Shaping an antibody against DinB

The target was the damage-inducible protein DinB from Flavobacteriaceae. Its site combined a partly hydrophobic helical surface, a long neighbouring loop, and a small polar turn between two strands.

The target sequence: METTDFFKDAFEYTYHFNQKLIQLFENEKEAIPEKSIQLLNHLINAQQIWNERILGEKPSIAVWEIRSLQTLKHSNQHNYNQSLSILKTIDLSRKIEYKNSTGSSFSNSVQEILFHIINHATYHRAQIATDLKTNGINPINTDYIFYKRK

The starting antibody Fv: VH: EVQLVESGGGLVQPGGSLRLSCAASGFTLSHDAMNWVRQAPGKGLEWVGEISNDFDGGTTHYAESVKGRFTISRDDSKNSLYLQMNSLKTEDTAVYYCARRLLEKYEDGKRGYGMDPWGQGTTVTVSS VL: DIVMTQTPLSLSVTPGQPASISCKSSQSLVEKDGTNDLNWVLQKPGQSPQRLIYENTVLASGVPDRFSGSGSGTDFTLKISRVEAEDVGVYYCMQIYSLTTFGQGTKLEIK

Predicted complex (target, then binder):
Amino acid sequence: METTDFFKDAFEYTYHFNQKLIQLFENEKEAIPEKSIQLLNHLINAQQIWNERILGEKPSIAVWEIRSLQTLKHSNQHNYNQSLSILKTIDLSRKIEYKNSTGSSFSNSVQEILFHIINHATYHRAQIATDLKTNGINPINTDYIFYKRK
Amino acid sequence: EVQLVESGGGLVQPGGSLRLSCAASGFTLSHDAMNWVRQAPGKGLEWVGEISNDFDGGTTHYAESVKGRFTISRDDSKNSLYLQMNSLKTEDTAVYYCARRLLEKYEDGKRGYGMDPWGQGTTVTVSS
Amino acid sequence: DIVMTQTPLSLSVTPGQPASISCKSSQSLVEKDGTNDLNWVLQKPGQSPQRLIYENTVLASGVPDRFSGSGSGTDFTLKISRVEAEDVGVYYCMQIYSLTTFGQGTKLEIK
């Protein structure tokens, strides 16, 4: 499998389960614990910020901002399209210089950043699953291998 | 209401140490980058150092005048920022402010850029 | 470090008259998106500093529209179209392009 095809598949997986969590939150409404709401916003905002950093743009959102589920649904779609556009148009070995939340400069390859987006989202979806279960809500199984079994 | 309150200032001899605290209310301190800024008597504002938000790993940077002597940290359980000052000099005499750094746009409720809010300050006097 | 130079360092103004404060940076403060990482901070007598203007031209919440920022790159100007008694204090320009540095401050007084 070419590296680009692997990333495309991983972003499809990420998009899919982010949308399923948004739908779960829409269905459960006020039953969703505050921490899970914060984490879902965080992981979607984080992908937006990392895509913007690759493109040389300032962050358009605070990473912990709480936004409506409707906005998150649109943002998740936009993030997916933007990550795929980056994958198609920018060399994965290219070093991206970006500024963090203090304005300090760092450098990472596009490949490192794209993997971080996928890995970071998976990490926080696991935290959401734990938080939901602790609060009596049946979590969604987001394991990648089960997604691939169809 | 978003607020910052500094404490821990006082009189200390040259070569001594002091720890300043900055308590945040109305927001989660680790979610935003934070700064220490000082003002010597009758002088202007001087940036001391910064700590990045949790998303960026809590990395720190310092003004050259304090590097190696001052350390910024935070305690998320107490929603507080700290400035550990070692090997103090008379030149370190100042009012010390903590301030929240904003470096993100919002689509709607804009927080903007710059430093907002600032604390009320705590006075450090380094004198024999 | 980026050096910020303010002029004048002191300004005495008759109420109702305009005021202008210059700030120059040792290097450009323009980001890729065309915005300037230049802020203005006001410290009123006996108070903590407060945000006045960010991105050179955007007024912070509660700041009256008689304040304005202009310029770009290395040369910036704060203007007050009609100075009022409540405007007294020390004005600092502040860059956040690379770390943070302040100008020396400009003390505004009323005649």

All structures and binding changes here came from computer prediction, and none was measured at the bench. Antibody residues carry H: or L: for the heavy or light chain, target residues have no prefix, and numbering runs sequentially along each chain.

Round one tried H:L103K/H:Y106F and gave a large predicted loss. H:Leu103 had rested against Ser101, and H:Tyr106 against Ala62 and Glu65. The variant could not be placed reliably, leaving it unclear whether the added charge or the missing hydroxyl mattered.

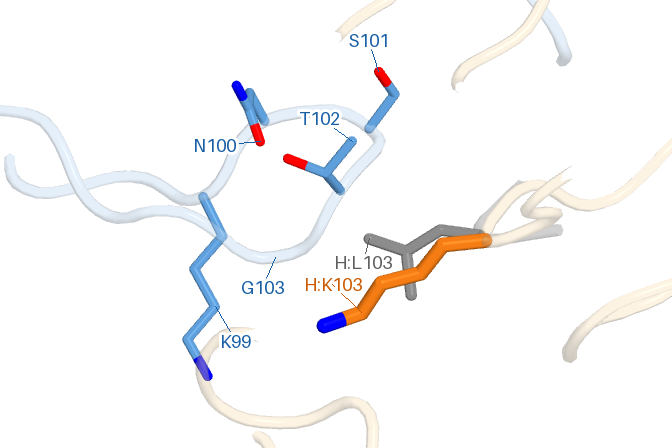
H:L103K beside target residues Lys99 to Gly103, with the old side chain gray, the new one orange and the target blue. The close-ups each come from a single predicted structure, whose polar contacts are dashed; the text counts only contacts that most of the models share.

In round two, H:D56S/H:Y106F/L:Y97F was predicted to bind far more weakly. H:Asp56 had formed a salt bridge with Arg53 and hydrogen bonds with Ser101, a network that a short, neutral serine would probably struggle to keep. But two tyrosines also lost their hydroxyls, and no dependable structure emerged.

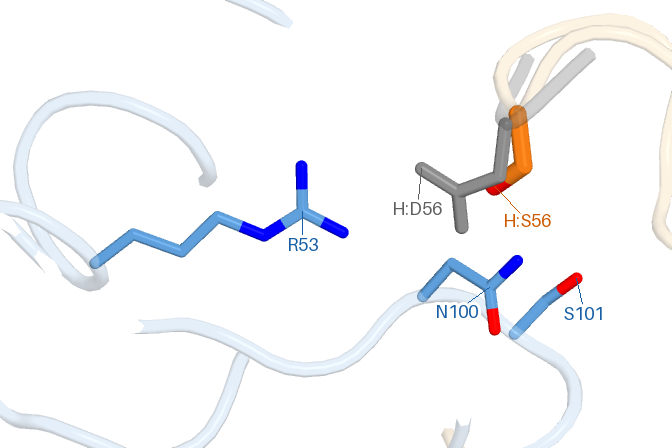
H:D56S with Arg53, Asn100 and Ser101.

Round three brought H:L103Y/H:Y113E, a predicted gain that became the running best. Where leucine had touched Ser101, H:Tyr103 lay against Ile61 and Ala62 and hydrogen-bonded to the Pro59 backbone. H:Glu113 gave up tyrosine's contact with Lys58 and only grazed Ser101, while H:Arg111 picked up contacts with Ser60 and Ile61. A ring with a polar tip plausibly suited the long loop, though neither substitution was tested alone.

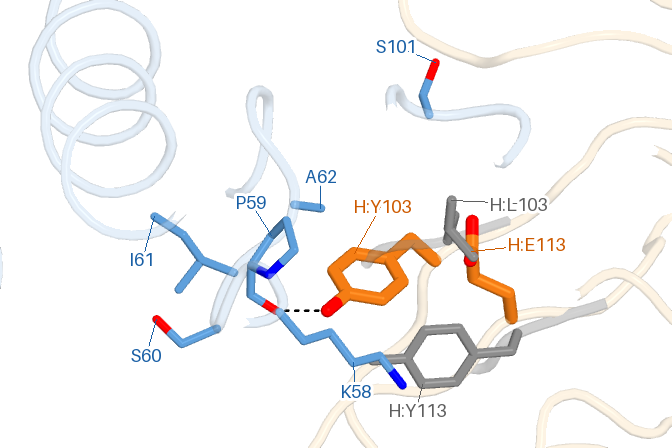
H:L103Y/H:Y113E near Lys58 to Ala62 and Ser101, with the old binder overlaid on the new pose.

With H:S52N, round four left predicted binding about the same. Serine had scarcely reached the turn, whereas asparagine leaned on Thr102 and hydrogen-bonded to it. The extra contact brought no clear benefit, and the substitution was set aside.

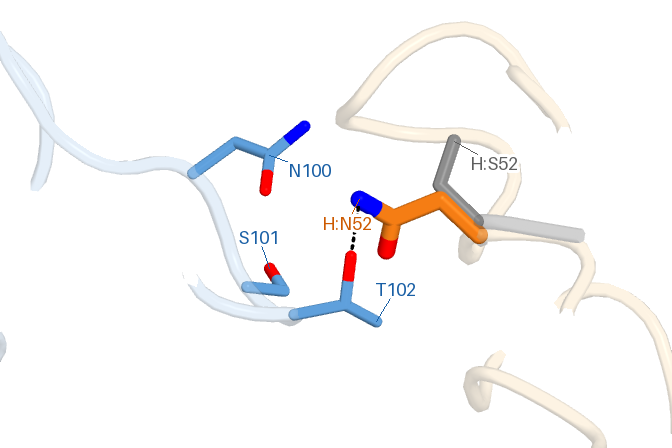
H:S52N beside Asn100, Ser101 and Thr102.

Round five put H:S52L at the same position, for a large predicted loss. Serine's light touch gave way to no trustworthy arrangement. Since the similarly sized asparagine had been tolerated, leucine's greasy, branched end was probably a poor match for this polar turn.

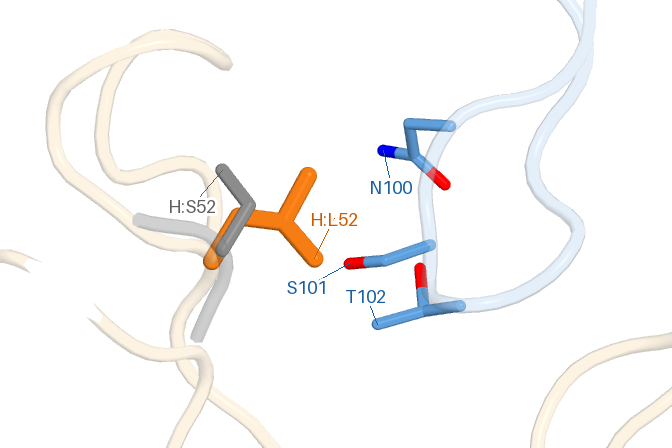
H:S52L beside Asn100, Ser101 and Thr102.

In round six, H:R111Y was predicted to bind more tightly and was carried forward. Arginine, in the third heavy-chain loop, had made a salt bridge with Glu65 and a hydrogen bond to the Ser60 backbone. Tyrosine lay along Ser60, Ile61 and Glu65, hydrogen-bonded to Glu65, and bonded through its own backbone to Lys58. Covering this loop with a ring may have been worth more than pairing charges.

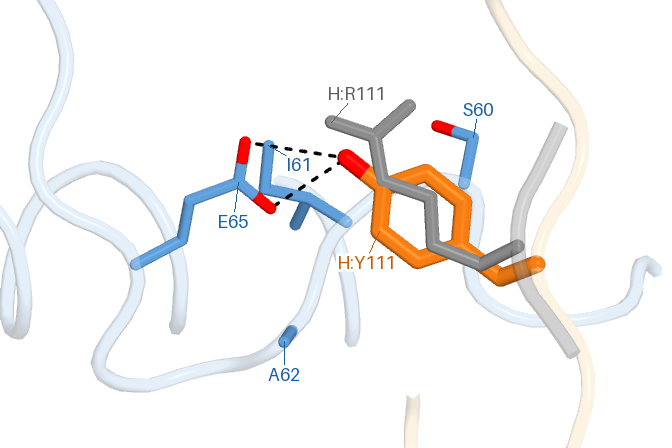
H:R111Y with Ser60, Ile61, Ala62 and Glu65.

Round seven paired H:H31Y/H:F55L, and the result was a predicted loss. H:Tyr31 kept histidine's contact with Trp64 and added a hydrogen bond to Gln38. H:Leu55 still met Ala46, Ile49, Trp50 and Val63, but lacked phenylalanine's reach to His42. The smaller side chain may have underfilled that patch, although either substitution could have been responsible.

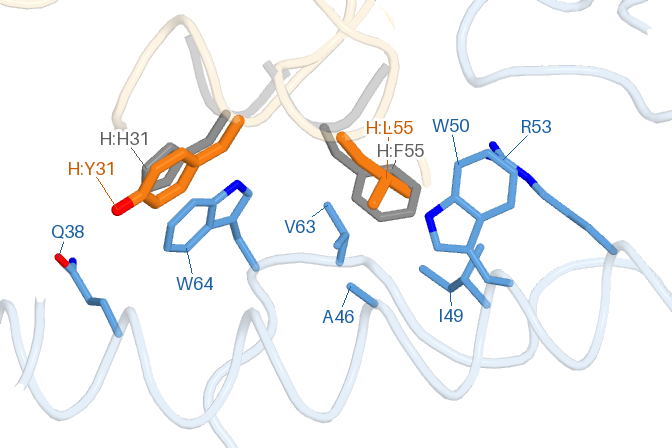
H:H31Y/H:F55L among Gln38, Ala46, Ile49, Trp50, Val63 and Trp64.

H:Y103V/L:E55K, in round eight, produced a large predicted loss. Valine retained only Ala62 from tyrosine's broad footprint and lost the bond to the Pro59 backbone. Meanwhile, the salt bridge from L:Glu55 to Lys58 was replaced by two positive charges close together. Lost packing and repulsion probably both contributed.

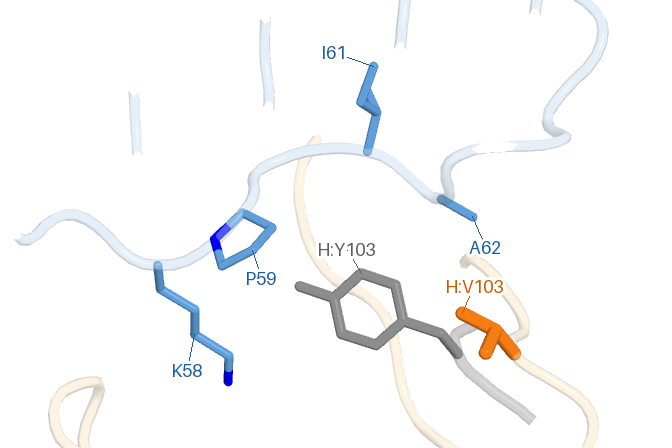
H:Y103V with Lys58, Pro59, Ile61 and Ala62.

Round nine tested H:H31M alone, and the design was predicted to bind much more weakly. Histidine had sat against Trp64, and with methionine the complex could not be modelled with confidence. Perhaps a flexible chain was a poor substitute for a flat ring beside tryptophan.

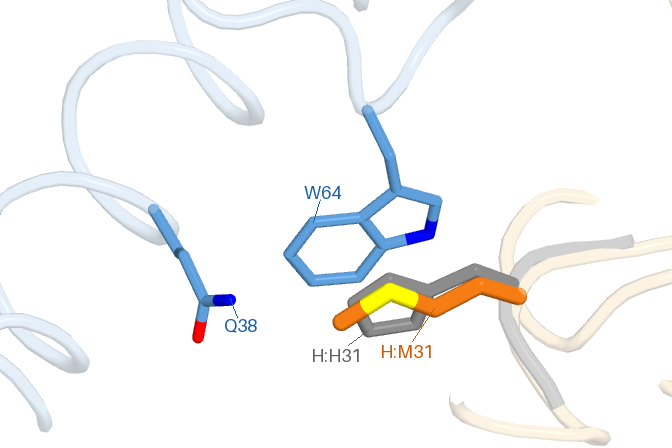
H:H31M near Gln38 and Trp64.

Round ten combined H:N53D/H:R101Q/H:Y111R, at a large predicted loss. H:Asp53 lost the backbone hydrogen bond to Ser101, and H:Gln101 held Ser101 but let go of Thr102. H:Arg111 recovered its salt bridge with Glu65, yet undid round six's favorable substitution. The damage may therefore have involved both the turn and the long loop.

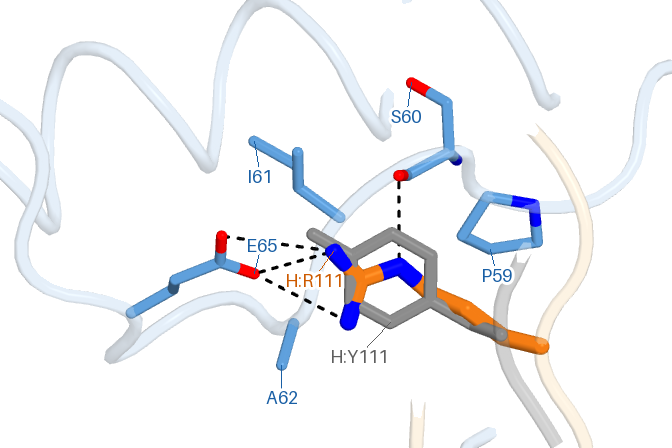
H:Y111R alongside Pro59 to Ala62 and Glu65.

For round eleven, H:E50Q/H:N53T/H:D56N was predicted to bind far more weakly. All three original residues had hydrogen-bonded to Ser101 or Thr102, and the variant found no convincing placement. Turning two acids into amides removed charge, including the partner for Arg53, which offered one possible explanation.

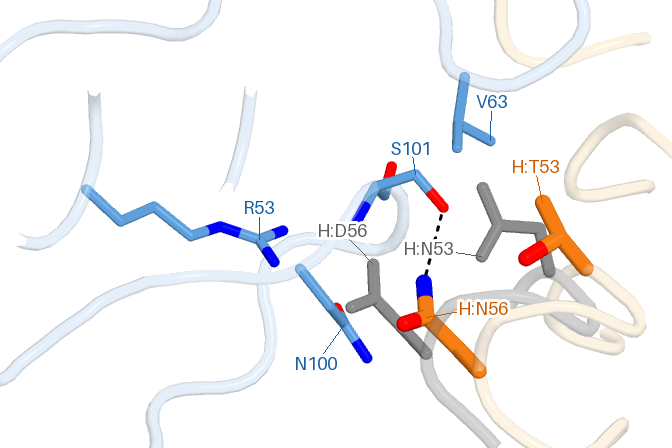
H:N53T/H:D56N with Arg53, Val63, Asn100 and Ser101.

Round twelve, L:S98N, made no appreciable difference to the prediction. Neither serine nor asparagine at this position in the third light-chain loop held a steady contact with the target, and the running best stood.

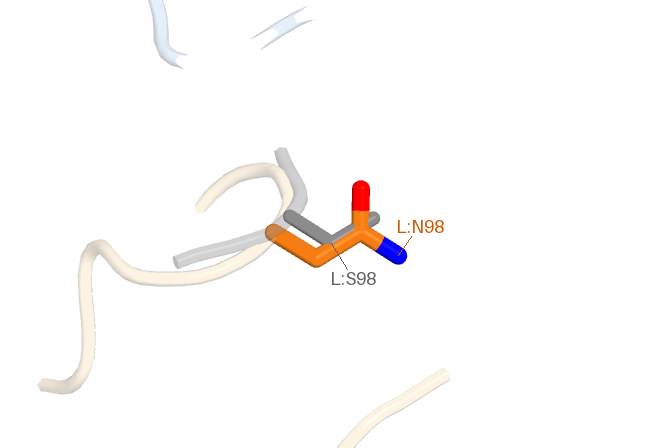
L:S98N, with no target residue close enough to draw.

In round thirteen, H:E107A left predicted binding essentially unchanged and was not kept. Although it sat in the third heavy-chain loop, the glutamate had no consistent partner on the target, and neither did alanine.

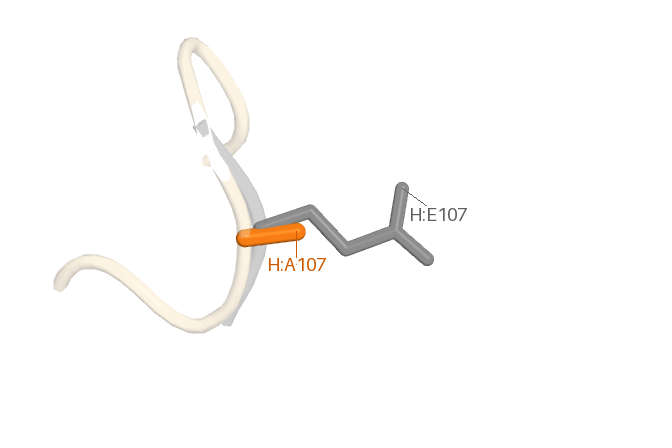
H:E107A, with no target residue in drawing range.

Round fourteen tried L:K32Q/L:D33Y/L:Y97R, and the prediction stayed about level with the running best. Position L:32 remained peripheral. L:Tyr33 traded a salt bridge with Lys58 for packing along Glu57 to Pro59 and a bond to the Glu57 backbone. L:Arg97 lost a backbone hydrogen bond to Lys99 and brought positive charge near it, while the bridge from L:Glu31 to that lysine disappeared. Gains and losses may have cancelled, and nothing was carried forward.

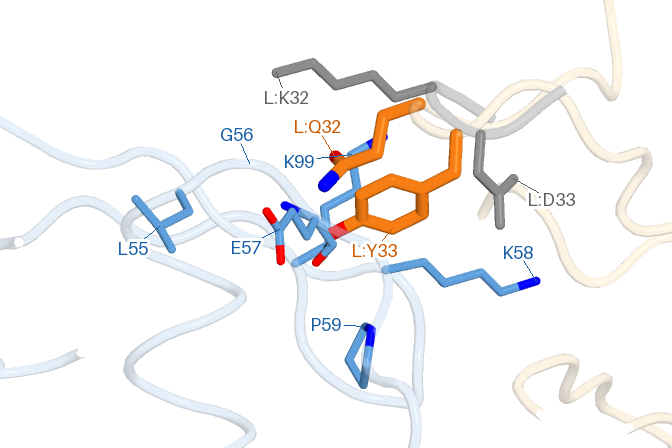
L:K32Q/L:D33Y near Leu55 to Pro59 and Lys99.

Round fifteen combined H:S52N/H:E113Y/L:S98N, giving a large predicted gain and a new running best. H:Asn52 again hydrogen-bonded to Thr102. The restored H:Tyr113 pressed against Ser101 and bonded to its backbone, where glutamate had hardly reached. L:Asn98 only brushed the target, but its neighbour L:Leu99 gained a backbone-to-backbone hydrogen bond with Thr102. Each asparagine had been neutral on its own, so the benefit may have come from the tyrosine or from the substitutions acting together around the turn.

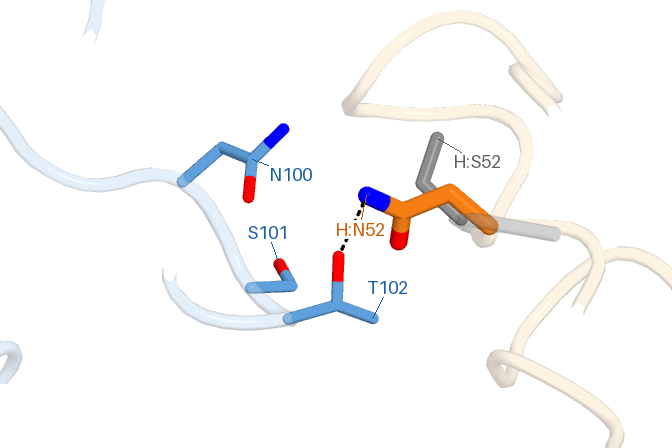
H:S52N with Asn100, Ser101 and Thr102.

In round sixteen, H:H31L/H:Y111H/L:E55Q led to a large predicted loss. It replaced the ring beside Trp64, the tyrosine along the long loop, and an acid paired with Lys58. With no reliable model of the resulting complex, the contacts could not say which mattered most.

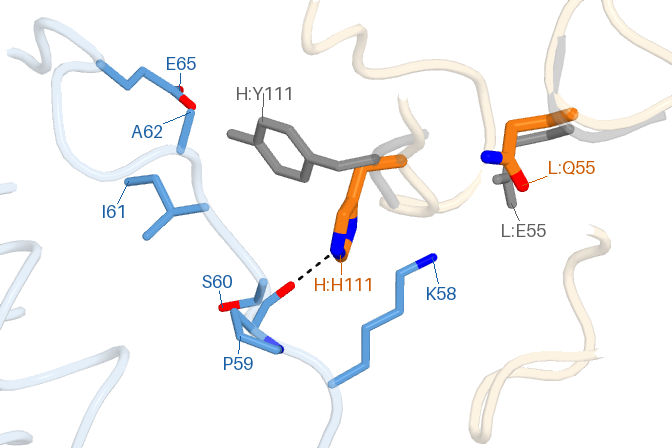
H:Y111H/L:E55Q near Lys58 to Ala62 and Glu65.

The overall best was the design from round fifteen, predicted to bind far more tightly than the start. It carried H:S52N/H:L103Y/H:R111Y/L:S98N, with H:Tyr113 back in place.

Its sequence: VH: EVQLVESGGGLVQPGGSLRLSCAASGFTLSHDAMNWVRQAPGKGLEWVGEINNDFDGGTTHYAESVKGRFTISRDDSKNSLYLQMNSLKTEDTAVYYCARRLYEKYEDGKYGYGMDPWGQGTTVTVSS VL: DIVMTQTPLSLSVTPGQPASISCKSSQSLVEKDGTNDLNWVLQKPGQSPQRLIYENTVLASGVPDRFSGSGSGTDFTLKISRVEAEDVGVYYCMQIYNLTTFGQGTKLEIK

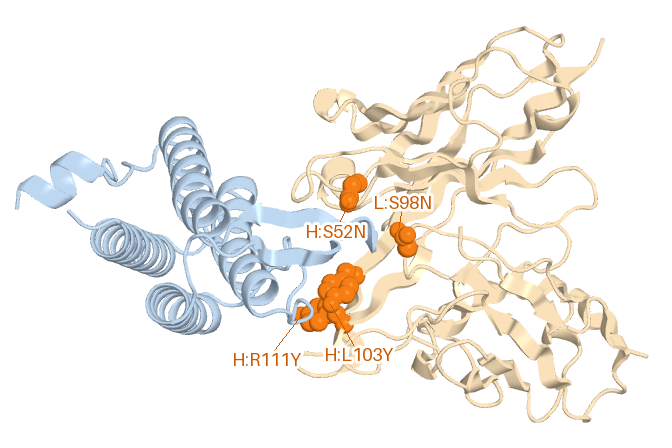
The whole final complex, with the target pale blue, the binder pale orange and side chains that differ from the start as orange spheres.

So what did this target want? Along the loop from Lys58 to Glu65, the predictions favored tyrosines at H:103 and H:111, which offered both broad packing and hydrogen bonds. Around Ser101 and Thr102, they favored a polar network of H:Glu50, H:Asn52, H:Asn53, H:Asp56, H:Arg101 and H:Tyr113. The best design also kept rings against the hydrophobic surfaces, with H:Phe55 on the helical patch and H:His31 on Trp64. Acids faced the positive charges: H:Asp56 at Arg53, L:Asp33 and L:Glu55 at Lys58, and L:Glu31 at Lys99.

The clearest things to avoid were leucine at H:52 and methionine at H:31, each a large predicted loss by itself. With less certainty, because the substitutions came in groups, the predictions also argued against shrinking H:Phe55 or H:Tyr103, neutralizing H:Asp56, and placing a positive charge beside Lys58.